# Designing a minibinder against a Panacea domain-containing protein

The target is a Panacea domain-containing protein from Hyphomicrobiales.

Target sequence: MTIRLDTAARFLCEQSGWSISNLQLQKLLYLAQVEHAARCNGAELVGDKFQAWDYGPVIPKLYGRLKMFGAGRVEDVFRDALTLKQESDSHESLATVWSDFGDVAPGELIEVTHWDRGGWAQRYEPGIRSIPIRQTDIIEEARNRSEYADEWRSVIAA

Starting binder: MSEEEREELEILLEIVEEMQERIDKEILEAAQKGGGSEEEVAILLAIDRAIREAIRALRKKLA

Here is the predicted structure of the unmutated complex.
Amino acid sequence: MTIRLDTAARFLCEQSGWSISNLQLQKLLYLAQVEHAARCNGAELVGDKFQAWDYGPVIPKLYGRLKMFGAGRVEDVFRDALTLKQESDSHESLATVWSDFGDVAPGELIEVTHWDRGGWAQRYEPGIRSIPIRQTDIIEEARNRSEYADEWRSVIAA
Amino acid sequence: MSEEEREELEILLEIVEEMQERIDKEILEAAQKGGGSEEEVAILLAIDRAIREAIRALRKKLA
């Protein structure tokens, strides 16, 4: 069962102490979707679709909601979000992603999500913004991240 | 290394760290506009990588 998008988004913002930008949040949510697929046999964390944009994966409706913050930190527009159950697989997926990528700089998050064996790379076409990254692409990315861990971990180890 | 040389490298490191903060901001601003060319993205990421490499090299030398 998926969780609501605002629940996932608020969790990551709270973990950051509300210090992350729209861009960072989008990339962390995408990485959480990949982690959840790996952990839960291909299941979706959120039901919303990611698209392959120039600067990496984006959920368009969340992007639009957060445009008001510009390049600055996201503020709490998620006050009606349901509480994330701490002993759930969804919590574990989000917590793992925060632990692994929470301190990663914006450029590095873009590079990690642009990975050649990932879903963004499979779908991205210059000049075409709205191409969906399918859950089957994310499942394949999850397998590839396990098999080719050295390729992408070196980007963020610096 | 001499004390003078160390001080000069520390000043250079501060300068390059400020450049990293600026490139992070430029990346965030460019991404927020929602448009750009494939070429613009590649340029910003190349600059970002170069600055990170410079910081890494300076920190290693000062360690």

All the structures and binding outcomes here are computational predictions, not experimental measurements.

## Two helices against the target

What happens when the binder changes from R to A at position 52? The mutant is far less likely to bind, by the model. In the parent, the best design so far, R52 sits on the second helix and forms a salt bridge with target E108. Alanine has neither the reach nor the charge for this, a plausible cause, although the model cannot place the mutant reliably. R52 stays.

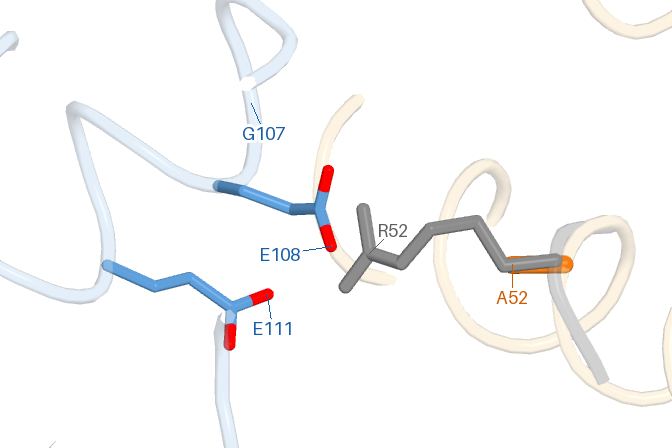
R to A at position 52, laid onto the parent's pose, with the old side chain gray, the new one orange and target G107, E108 and E111 blue. Each close-up shows one of several predicted models, with close polar atoms joined by dashes; only those that persist from model to model count as bonds in the text.

What about D to N at position 24, Q to E at 32 and E to K at 38 together? The modelled interface improves greatly, and this becomes the parent. On the first helix, N24 rests against target P106, which D24 only grazed, while E32 keeps the contacts with target Y63 and G70. On the second, K38 has less contact with target P126 than E38 did. These small shifts do not explain so large a gain.

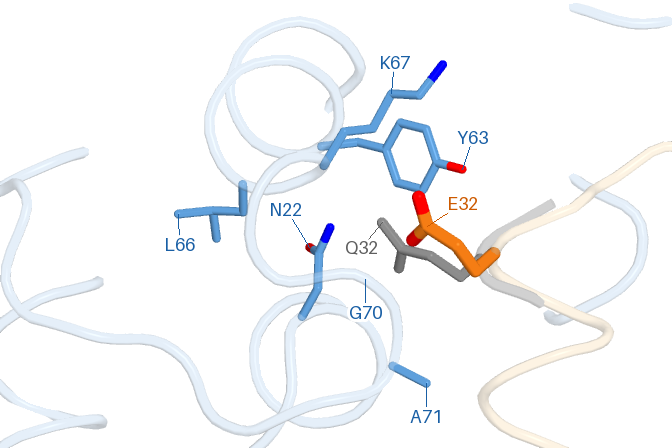
Q to E at position 32, with target residues including Y63, G70 and A71.

How does the first helix take I to P at position 27, E to R at 29 and E to F at 32? The modelled interface deteriorates sharply, so the parent stands. No dependable pose emerges. Proline may disrupt the helix, or phenylalanine may fit poorly beside target Y63 and G70, but the effects cannot be separated.

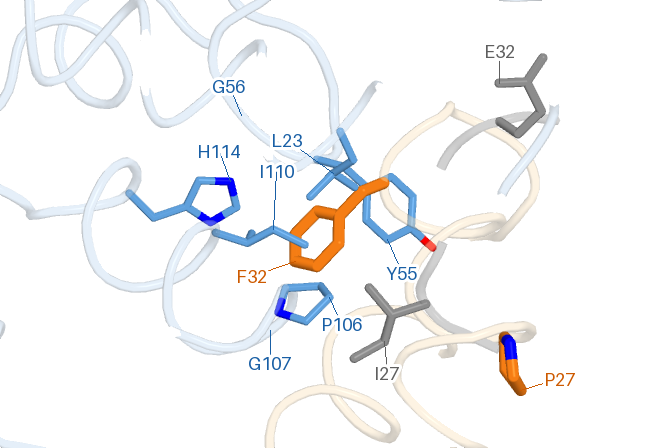
E to F at position 32 and I to P at 27, laid onto the parent's pose, with target residues including L23, Y55 and P106.

## The L23 and Y55 patch, and the acidic pair

What follows from L to E at position 12 with A to I at 31? The model finds this mutant more likely to bind, and both mutations carry forward. Position 12 has no lasting target contact, while I31 brings a larger hydrophobic side chain to target L23 and Y55, perhaps filling the space better. Binder K38 gains a salt bridge to target D54. Binder E32 meets target A71 but loses its backbone hydrogen bond to Y63, and binder A30 and L44 leave target Y55.

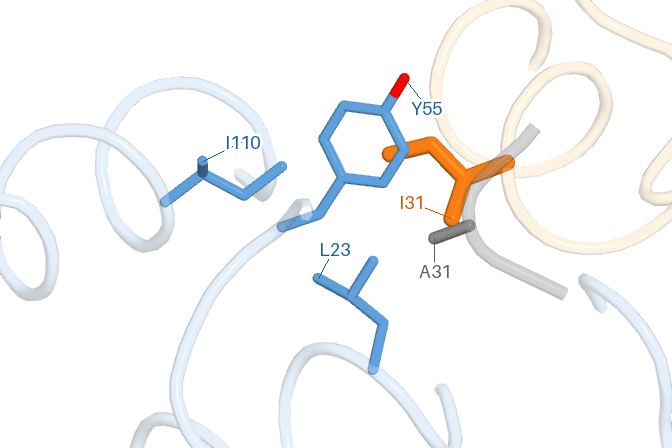
A to I at position 31, beside target L23, Y55 and I110.

And R to M at position 49, on the second helix? Binding becomes much less likely, by the model, and R49 is kept. The arginine lies against target E111 and pairs with its charge, whereas neutral methionine hardly reaches it. Losing both interactions probably accounts for the drop.

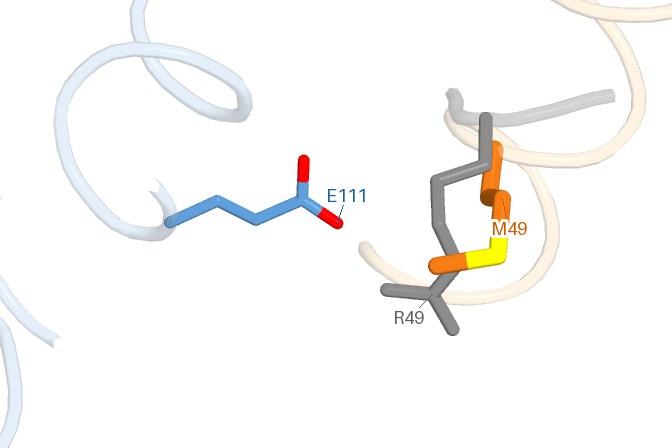
R to M at position 49, beside target E111.

What do I to V at position 31 and A to D at 42 do? The modelled interface deteriorates, and neither is adopted. V31 still touches target L23 and Y55, D42 makes no stable contact, and binder K38 loses its salt bridge to target D54. Valine, one carbon smaller, may fill the patch less well, though the pair leaves the cause open.

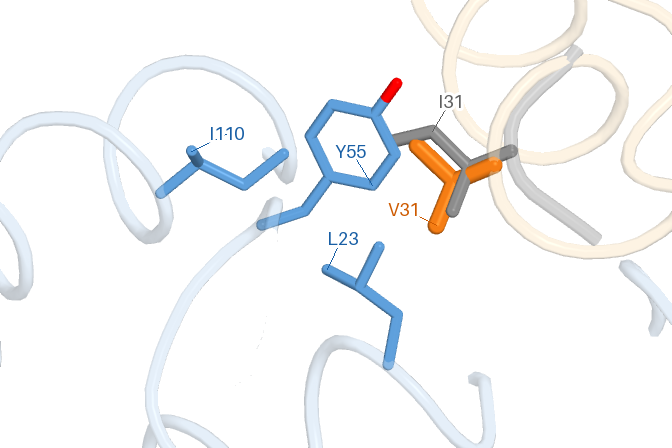
I to V at position 31, beside target L23, Y55 and I110.

How does R to Y at position 52 fare? By the model, it is far less likely to bind, so arginine remains. Tyrosine contacts target E108 and I156 and hydrogen bonds to the target backbone at I156 and A157. However, the salt bridges to target E108 and E111 vanish, and binder R49 no longer nestles against E111. The new contacts apparently cannot replace the charge pairing.

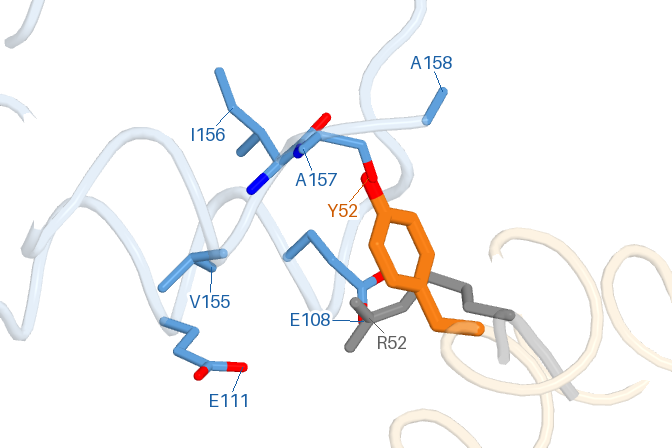
R to Y at position 52, with target residues including E108, E111, I156 and A157.

What is the effect of V to A at position 41? The modelled interface deteriorates, and valine stays. Both residues reach from the second helix to target Y55, but alanine presumably covers less of the aromatic ring.

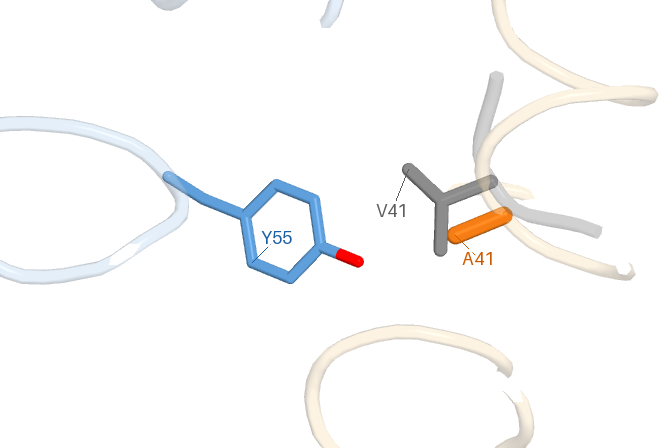
V to A at position 41, beside target Y55.

What if the first helix takes L to H at position 28? This mutant is much less likely to bind, by the model, and is dropped. L28 sits among target S21, L23, A71 and P106. A polar, rigid ring probably suits that largely nonpolar site poorly, though there is no trustworthy pose to inspect.

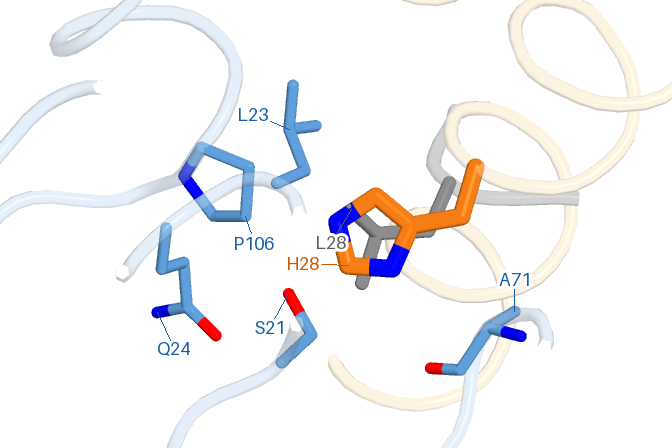
L to H at position 28, laid onto the parent's pose, with target S21, L23, Q24, A71 and P106.

What comes of I to V at position 31, R to A at 52 and K to R at 60? The modelled interface deteriorates badly, leaving the parent in place. V31 keeps its target partners, and position 60 has none before or after. A52 loses both salt bridges, and binder D48 now lies near the like charge of target E108. Position 52 is the main suspect, since alanine there was very costly alone.

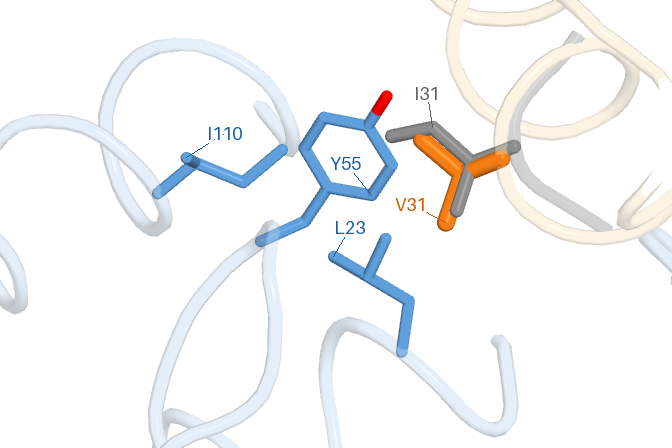
I to V at position 31, with target L23, Y55 and I110.

How about L to Y at position 28, V to I at 41 and R to M at 52? The model rates binding far less likely, and all three are discarded. It settles on no reliable pose. Tyrosine may crowd the site around target L23, and methionine cannot form salt bridges, but each mutation's share is unknown.

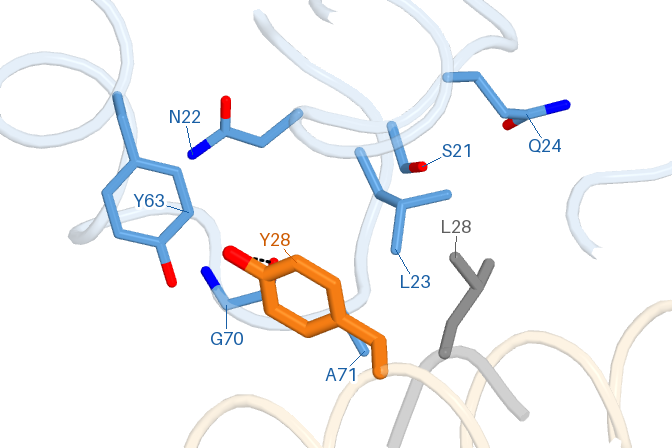
L to Y at position 28, laid onto the parent's pose, with target residues including S21, L23 and A71.

## The loop and the second helix

What happens with G to N at position 34, A to E at 46 and A to K at 50? The modelled interface is essentially unchanged, and the parent is retained. Position 34 lies in the loop and the others on the second helix. None holds a target contact before or after, which probably explains the tolerance.

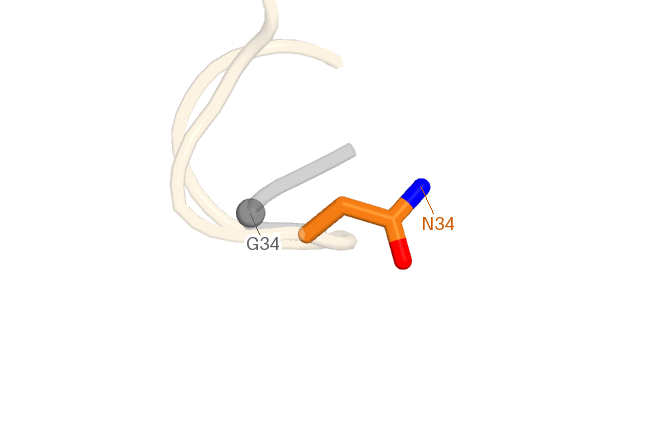
G to N at position 34, with no target residue near enough to draw.

And G to R at position 36, A to D at 42 and D to N at 48? The modelled interface improves, giving a new parent. D48 sat near the negative charge of target E111, whereas neutral N48 hydrogen bonds to target E108. Relief of repulsion is a reasonable but unproven explanation, as R36 has no regular partner and D42 only brushes target Y55.

Elsewhere, binder N24 and R56 gain hydrogen bonds to the target backbone at G107 and S154. Binder K38 trades its salt bridge with target D54 for simple contact, R49 loses its bridge to target E111, and L28 leaves target A71.

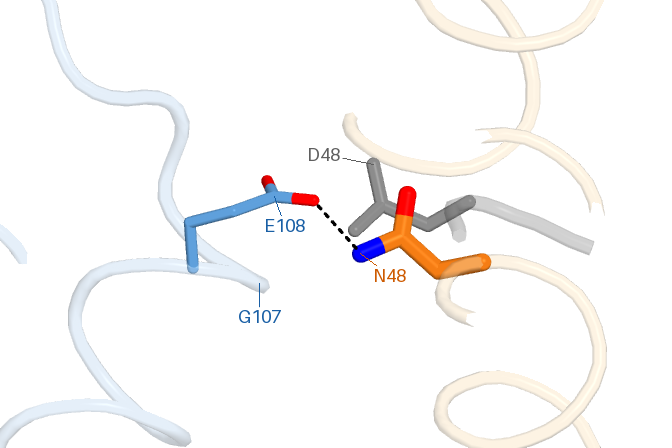
D to N at position 48, beside target G107 and E108.

## Along the target from A105 to E111

What do L to A at position 28 and R to I at 52 bring? The mutant is far less likely to bind, by the model, and is set aside. A28 keeps target P106 but loses S21 and L23, and binder I31 also leaves L23. I52 touches target E108, E111 and V155 without pairing any charges. New hydrogen bonds from binder Q20 and N24 to target E108 seem insufficient to compensate.

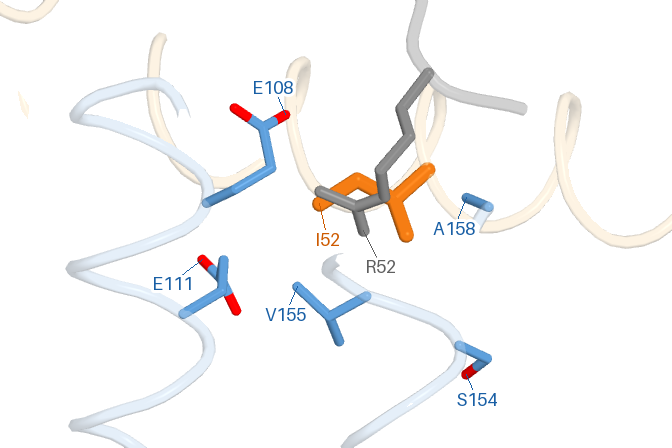
R to I at position 52, with target residues including E108, E111 and V155.

How does Q to F at position 20 turn out? It is more likely to bind, by the model, and becomes the parent. Glutamine scarcely met target E108, while phenylalanine lies against both A105 and E108, probably burying more surface along the first helix. Binder R56 also gains contact with target A157.

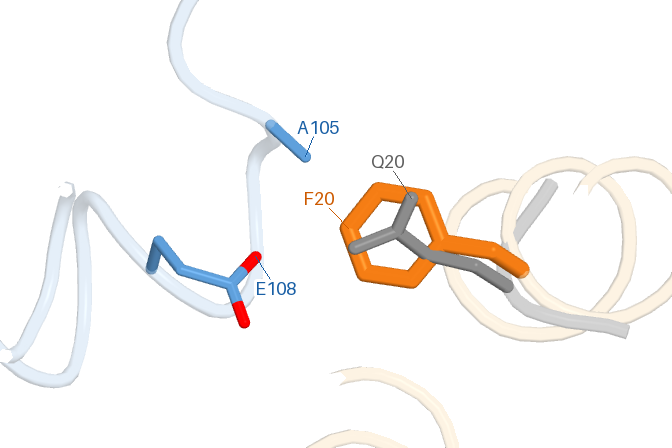
Q to F at position 20, beside target A105 and E108.

What does R to M at position 52 do on its own? The modelled interface deteriorates, so R52 stays. Methionine still leans on target E108 but makes neither salt bridge, and binder R56 loses contacts with target S154, V155 and A157. Binder R49 regains its bridge to target E111, apparently too little to offset these losses.

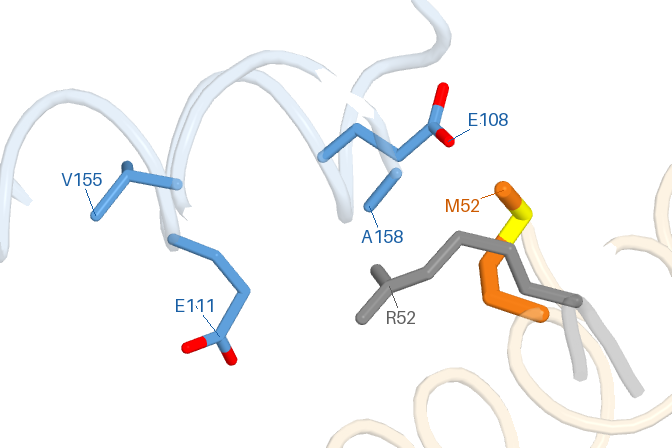
R to M at position 52, with target E108, E111, V155 and A158.

What results from N to T at position 24, D to E at 42 and R to K at 59? Binding is less likely, by the model, and the parent holds. T24 keeps target P106 but loses the hydrogen bond to the G107 backbone, while positions 42 and 59 give up only faint contacts. Binder F20 and N48 disengage from target E108, and L28 from target S21. Together these losses may outweigh the new bonds from binder K38 to target D54 and Y124.

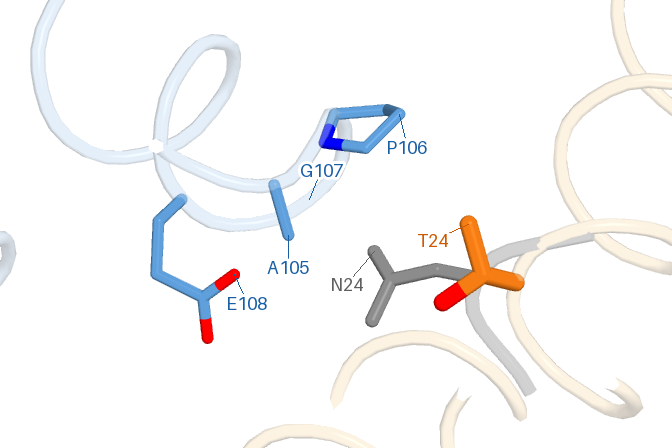
N to T at position 24, with target A105, P106, G107 and E108.

## What this target wants from a binder

The best design is the parent that gained F20, which is far more likely to bind than the starting design, by the model, and has a confidently predicted interface.

Its sequence: MSEEEREELEIELEIVEEMFERINKEILEAIEKGGRSKEEVDILLAINRAIREAIRALRKKLA

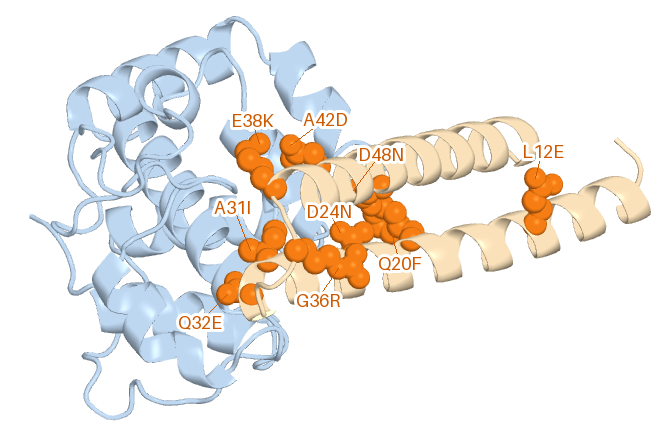
The whole final complex, with the target pale blue, the binder pale orange and side chains that differ from the start as orange spheres.

The predictions favor hydrophobic side chains at binder positions 28, 31 and 41: leucine between target L23 and P106, isoleucine across L23 and Y55, and valine on Y55. An aromatic F20 extends the binder's packing to target A105 and E108.

Facing target E108 and E111, they favor arginine at binder positions 52 and 49, although R49 ends up making contact without a salt bridge. Neutral, hydrogen-bonding asparagines at 24 and 48 also appear suitable, but like I31 they arrive alongside other mutations. Binder E32, K38 and R56 complete the interface at target Y63, D54 and the backbone near S154.

The predictions argue against removing either arginine at 49 or 52, shrinking the hydrophobic side chains or putting a ring at 28. More tentatively, they disfavor an acid at 48 and a proline within the first helix.